# Designing a minibinder against a Rhodobacterales DNA-binding protein

The target is a DNA-binding protein from Rhodobacterales, possibly a single domain of it.

Target sequence: MTAAATNLYLSVDQVALRYNVSKDSIWRWKRKGDFPAPVKLGGTTTRWRLADIEQWEVELACGFVASLSFEPDALMGR

Starting binder: SEKIAEIYKEIYKKIRRYLKKKVGDDDAEMIERIAEIMIPIFIRRFAKSPDAKKYFEKIVKKLEDKD

Folding the sequences together gives this model.
Amino acid sequence: MTAAATNLYLSVDQVALRYNVSKDSIWRWKRKGDFPAPVKLGGTTTRWRLADIEQWEVELACGFVASLSFEPDALMGR
Amino acid sequence: SEKIAEIYKEIYKKIRRYLKKKVGDDDAEMIERIAEIMIPIFIRRFAKSPDAKKYFEKIVKKLEDKD
């Protein structure tokens, strides 16, 4: 429903599908601490907020674009 | 064409290098899959800014000179 869609929550299966990896890979990424932290719904159900995942992806892309200003020759095939 | 593929290969290589700095290089699968997600995001943002447009034009010119 709309409330759930407004705050879309992804299961580990749905996150794994997004990145085309196994569920085990998603749990490994979480344990590393480099992937967005999940939330507990009802105290027991682990889910990822889609907004947190999308924001994390956008932030990585923005950081990459900024990094190009410091290394222009690397992409020109030096 | 093959020029377009070379552009994507160079961008992908650079994105992977950047990701290794950000999330570590101990999980090759993570690097590969996140890089694949980042490419379309980069292209959308890249096409909209003057700096990104100049950068894209330099890549295309370099590939044309290799012909």

Every structure and effect described here is a computed prediction, and no binding was measured.

## I37Y/I41R/K62W

I37Y/I41R/K62W is computed to be unfavorable relative to the starting binder, our initial baseline. In the binder's second helix, Y37 keeps the isoleucine's neighbors, target Y19 and E57, and adds hydrogen bonds to R18 and E57. But R41 gives up the contact with target E57 and A61, and W62 leaves target M76. Losing the nonpolar anchor at 41 may outweigh the new bonds.

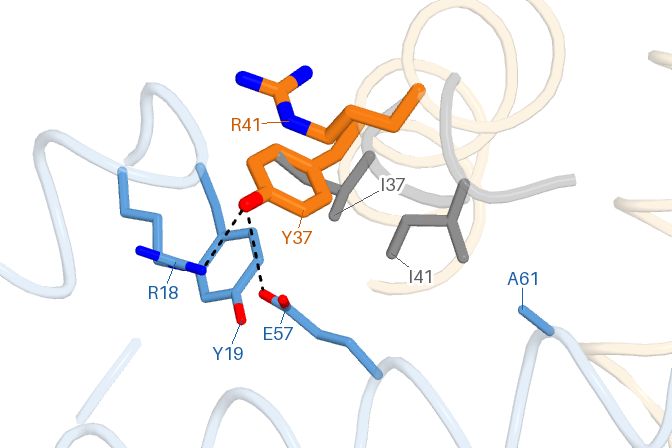
I37Y and I41R near target R18, Y19, E57 and A61, with old side chains gray, new ones orange and target residues blue. Here and below, any dashes link polar atoms that lie close in one sampled model; only those that persist from model to model count as bonds in the text.

## I15L/R33Q/K62S

I15L/R33Q/K62S is predicted to destabilize the complex. L15 still meets target F64, while S62 loses target M76. Glutamine at 33 retains only target V21, dropping Y19 and the hydrogen bond to the N20 backbone, perhaps for lack of arginine's reach.

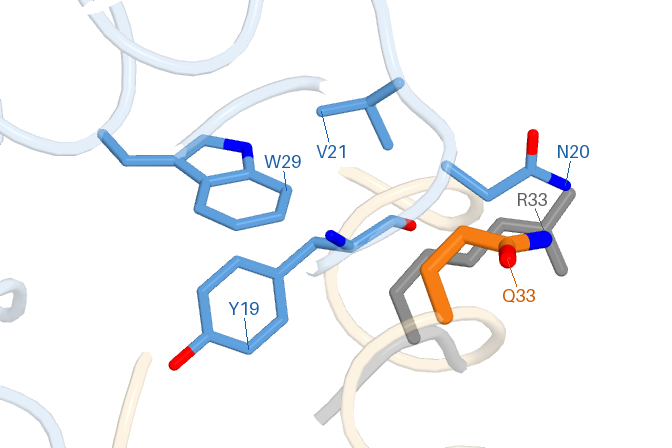
R33Q beside target Y19, N20, V21 and W29.

## D27G/K62R

This pair is computed to be strongly unfavorable. Glycine removes the salt bridge from the binder's loop to target R28, and R62 only grazes target L75. Binder V23 also lets go of target K32 and D34, suggesting that the region around the loop loosens.

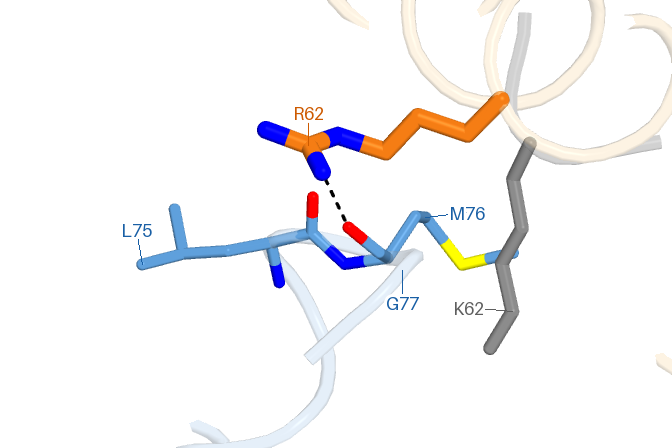
K62R near target L75, M76 and G77, with the old binder overlaid on the new pose.

## Y18F/M30F

Y18F/M30F is predicted to stabilize the complex and becomes the baseline. In the first helix, F18 stays against target G63, F64 and S67 but leaves L60. F30 keeps target W29, D34 and W56, losing K32 and F35. The gain may come from fit, since a rigid ring suits the tryptophans and position 18 apparently needs no hydroxyl.

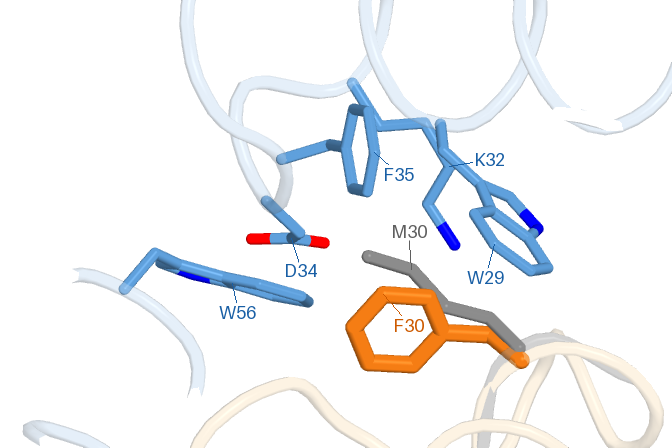
M30F among target W29, K32, D34, F35 and W56.

## K14F/D27E/F30M

A large destabilization is predicted for K14F/D27E/F30M. F14 still touches target F64, M30 has the same partners as the phenylalanine, and E27 forms salt bridges to target K32 as well as R28. The contacts do not explain the loss.

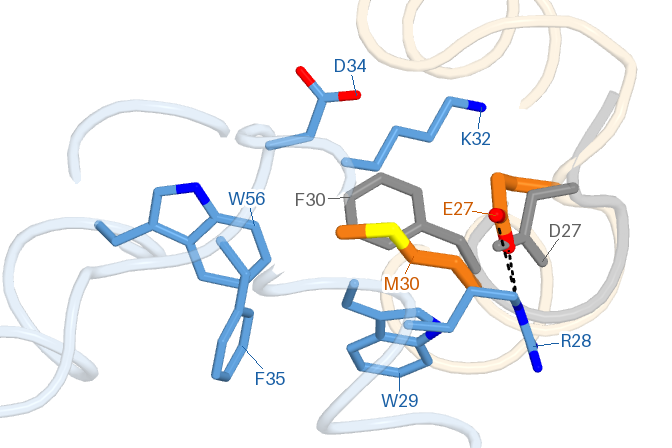
F30M and D27E with target R28, W29, K32, D34 and W56.

## D26Y/E29R

Together, D26Y and E29R are computed to be highly unfavorable. Y26 trades a salt bridge with target K32 for contact with W29. R29 loses everything the glutamate had: target V21, a hydrogen bond to S25 and a salt bridge to R28. This basic patch probably favors acidic partners.

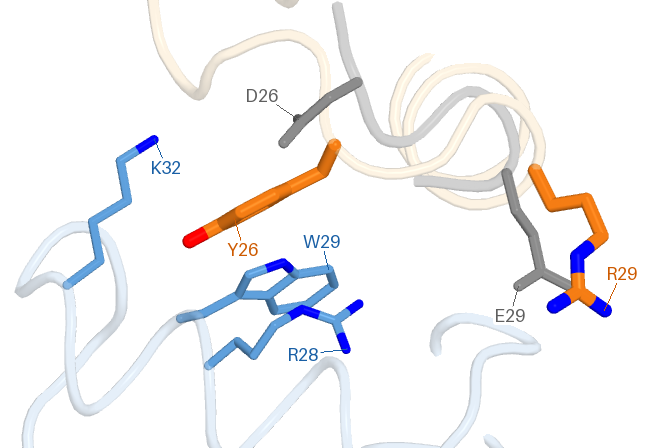
E29R and D26Y by target R28, W29 and K32, with the old binder overlaid on the new pose.

## R33E/F42Y/A52I

The prediction for R33E/F42Y/A52I is a sharply destabilized complex. E33 finds polar partners in target S25, R28 and W29, but the binder shifts and its D26 and D27 salt bridges break. Y42 leaves target F64, V65 and L68 for A61, and I52 makes no lasting contact. The new bonds seem to come at the expense of a better pose.

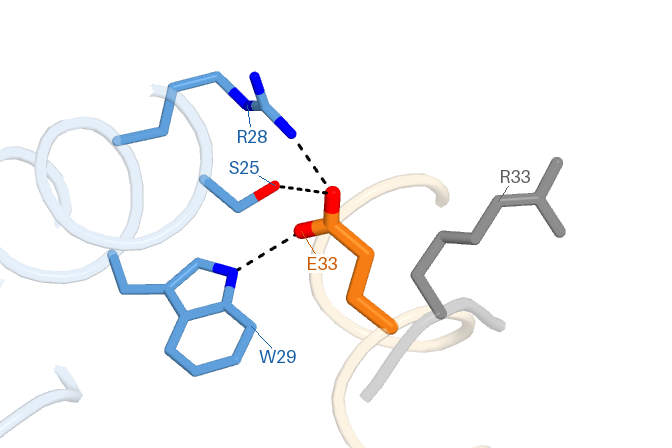
R33E with target S25, R28 and W29, with the old binder overlaid on the new pose.

## K22R/V23R

K22R/V23R, in the first helix, is computed to be unfavorable. R22 keeps target L60 and adds a salt bridge to D34. However, R23 abandons the valine's contact with D34 and brings a positive charge next to target K32, where repulsion is likely.

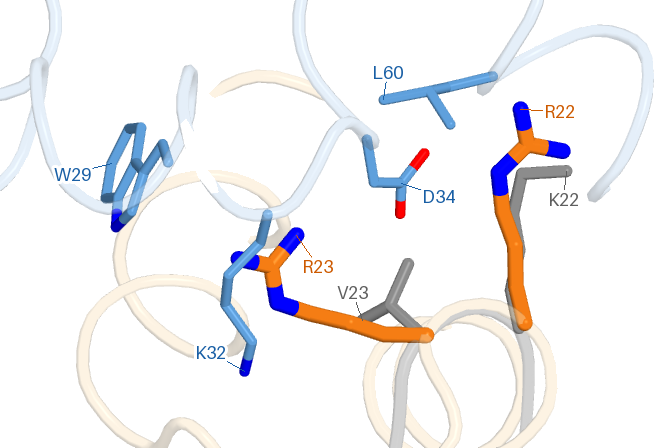
V23R and K22R near target W29, K32, D34 and L60.

## I15M/D27N

These changes are predicted to destabilize the complex considerably. M15 remains on target F64, but neutral N27 cannot sustain the salt bridge to target R28. Binder E29 also loses target V21 and S25, so the aspartate may help position its neighbors.

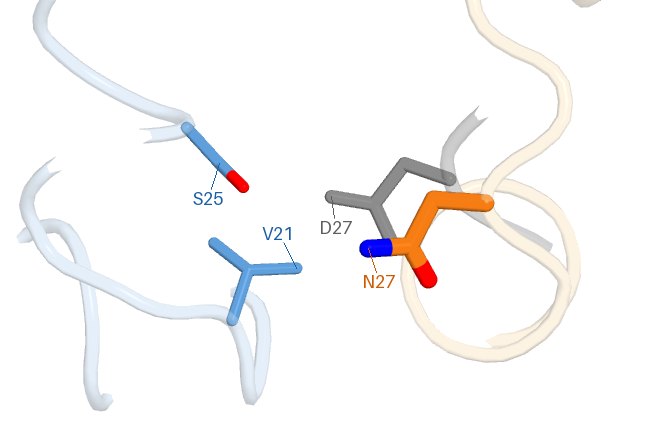
D27N near target V21 and S25, with the old binder overlaid on the new pose.

## E29L/F42M

E29L/F42M comes out unfavorable in the computation. Leucine cannot make the glutamate's polar bonds and touches target N20 instead, while M42 keeps target F64 and V65 but loses L68. The binder moves, and its D26 and D27 salt bridges disappear.

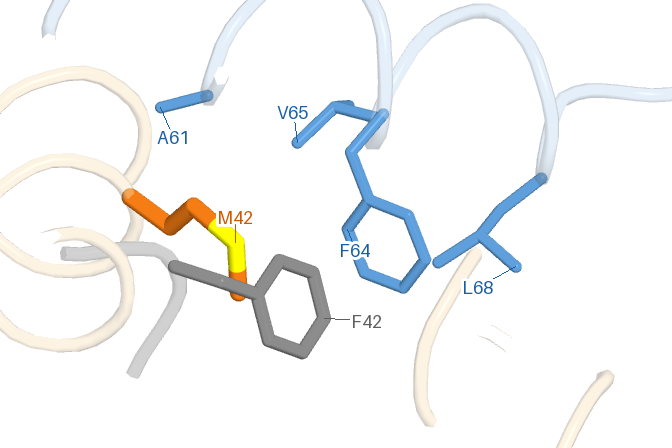
F42M beside target A61, F64, V65 and L68.

## F18W/E29V

F18W/E29V is predicted to destabilize the complex. The larger W18 adds target L60 to the phenylalanine's partners. V29 preserves contact with target V21 but cannot bond to S25 or R28, and binder D26 loses target K32. Extra ring surface apparently does not repay the lost polar bonds.

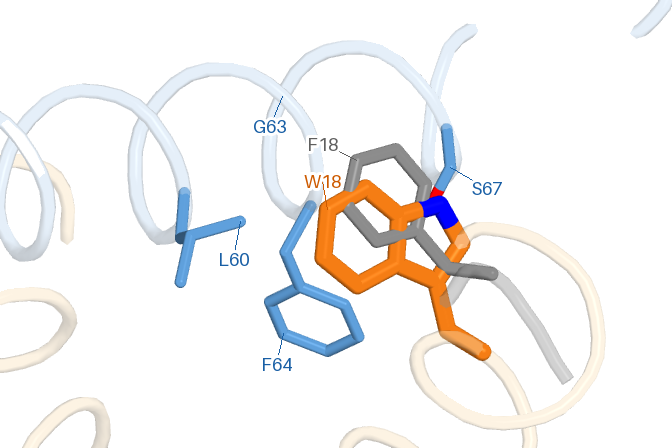
F18W against target L60, G63, F64 and S67.

## D51R/Y55F/K58M

This set in the third helix is computed to be favorable and is carried forward. D51 hydrogen-bonded to target S69, whereas R51 bonds to the backbone of V65, A66 and L68 and lies against V65 and F70. Arginine is well suited to the carbonyls exposed where a helix ends. F55 adds target F64 to its L68 contact, and M58 has no consistent partner here. The credit cannot be divided among the changes.

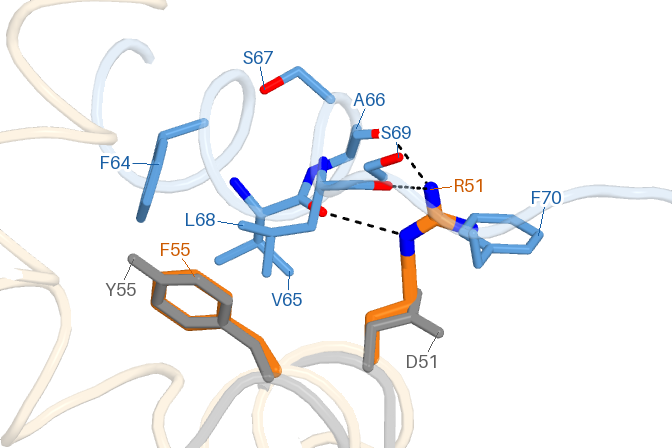
D51R and Y55F along the target stretch from F64 to F70.

## D25E/I34L

A large penalty is computed for D25E/I34L. Neither acid at 25 holds onto the target. L34 keeps target Y19 and W56 but exchanges W29 for L60, and the binder's D26 and D27 salt bridges vanish. Leucine's different branching may seat the second helix less well.

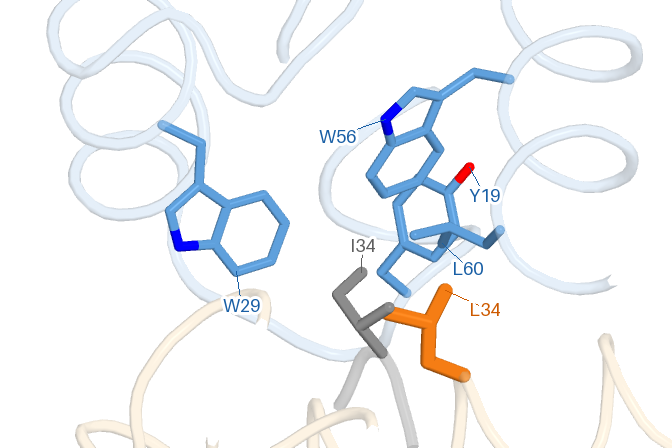
I34L among target Y19, W29, W56 and L60.

## K62V/K66L

K62V/K66L is predicted to be strongly destabilizing. Neither position steadily touches the target before or after, yet binder I37 loses target E57, and I41 loses V58 and A61. The effect looks indirect, and the contacts leave its cause open.

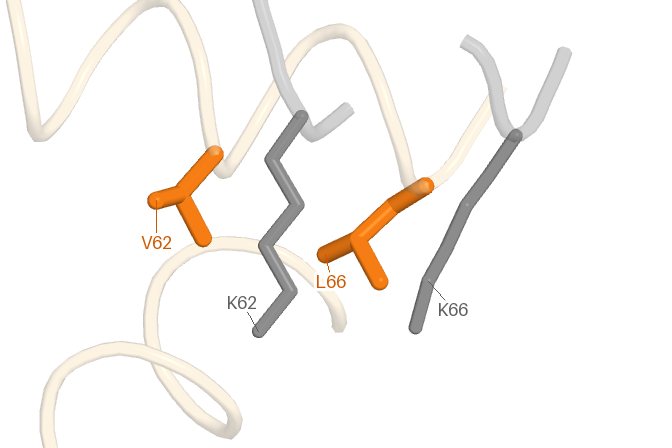
K62V and K66L, with the old binder overlaid on the new pose and no target residue close enough to draw.

## E29N/K54E

For E29N/K54E, the computed effect is very unfavorable. N29 gives up target V21, S25 and R28 for N20, and E54 loses the lysine's contact with target F70. The pose shifts and the D26 and D27 salt bridges break, as they did with leucine at 29.

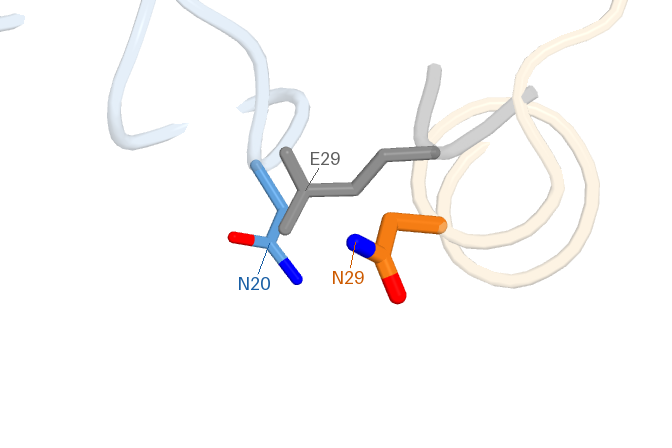
E29N beside target N20, with the old binder overlaid on the new pose.

## E29D/R33L

E29D/R33L is predicted to destabilize the complex severely. The binder cannot be placed reliably, so its new contacts are unknown. Aspartate may be too short to reach target S25 and R28, and leucine cannot offer arginine's hydrogen bond to the target N20 backbone.

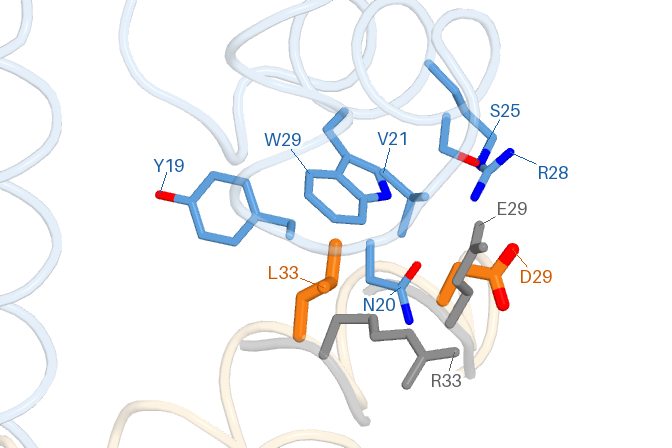
R33L and E29D near target N20, V21, S25 and R28, with the variant overlaid on the baseline pose.

## R45Y/A52R

This combination is computed to be markedly unfavorable. Y45 keeps the arginine's contact with target V58, while R52 loses the alanine's light touch on target L68. Binder I37 and I41 lose their contacts with target E57, V58 and A61, suggesting that added bulk disturbs the second helix's seating.

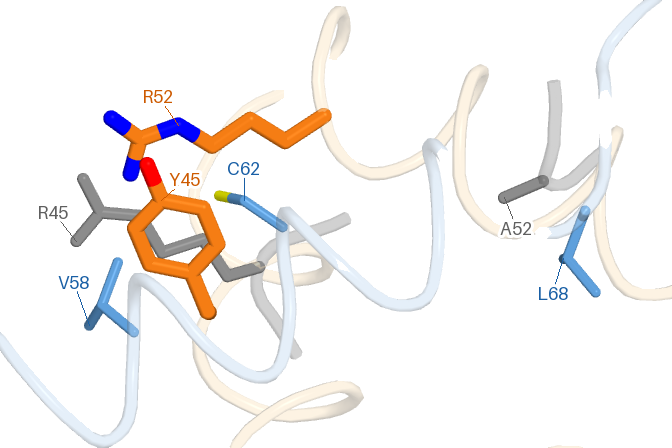
R45Y and A52R near target V58, C62 and L68.

## K14N/I34V

Stabilization is predicted for K14N/I34V, which becomes the baseline. N14 still meets target F64. V34 gives up target Y19 but, unlike leucine, retains both W29 and W56, and binder D27 gains a salt bridge to target K32. A smaller β-branched side chain may let the loop settle closer, though N14 could also contribute.

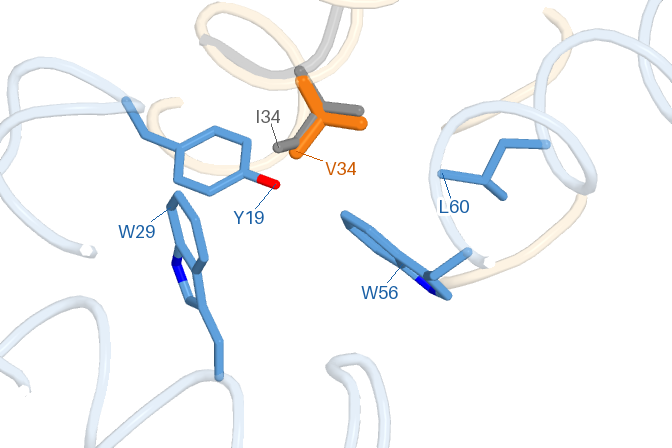
I34V with target Y19, W29, W56 and L60.

## F18G/D27H

F18G/D27H is computed to be highly unfavorable, and the predicted placement is too uncertain to interpret. Glycine removes the ring that covered target G63, F64 and S67 and probably weakens the helix. Histidine removes the negative charge that paired with target R28 and K32.

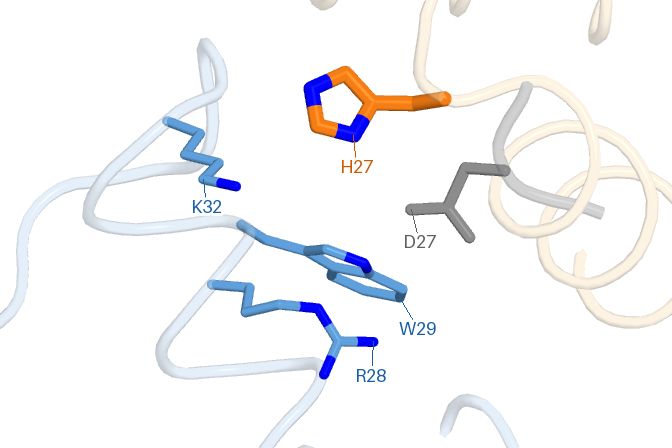
D27H near target R28, W29 and K32.

## What the predictions favor

The best design carries K14N/Y18F/M30F/I34V/D51R/Y55F/K58M. Its complex is confidently modelled and predicted to be far more stable than the starting one.

Final binder: SEKIAEIYKEIYKNIRRFLKKKVGDDDAEFIERVAEIMIPIFIRRFAKSPRAKKFFEMIVKKLEDKD

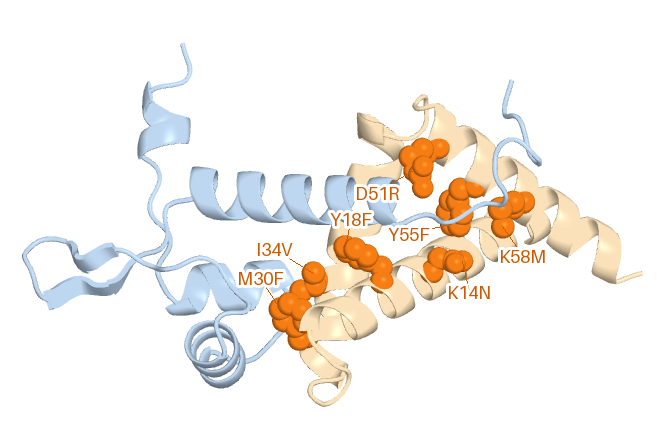
The final complex, with the target pale blue, the binder pale orange and changed side chains as orange spheres.

Because changes came in groups, preferences at single positions are inferences. The predictions favor nonpolar cover for the target helix running from W56 to S67. Binder I15, F18, F42 and F55 gather around target F64, while I37, M38, I41 and F46 line the stretch from E57 to V65. Against target W29 and W56, the favored pairing is an aromatic ring at 30 and a small β-branched residue at 34.

Target R28 and K32 call for acids: D26, D27 and E29. Every design that replaces one fares worse, even when the charge is kept, so length may matter too. Beyond the target helix, binder R51 supplies hydrogen bonds to the backbone and joins K54 and M58 around target F70.

The predictions argue against positive charge at 23 or 29, replacing R33, glycine at 18, leucine at 34, arginine at 41 and added bulk at 52. Extra hydrogen bonds or salt bridges are no guarantee of improvement, especially when the binder gives up its established contacts to make them.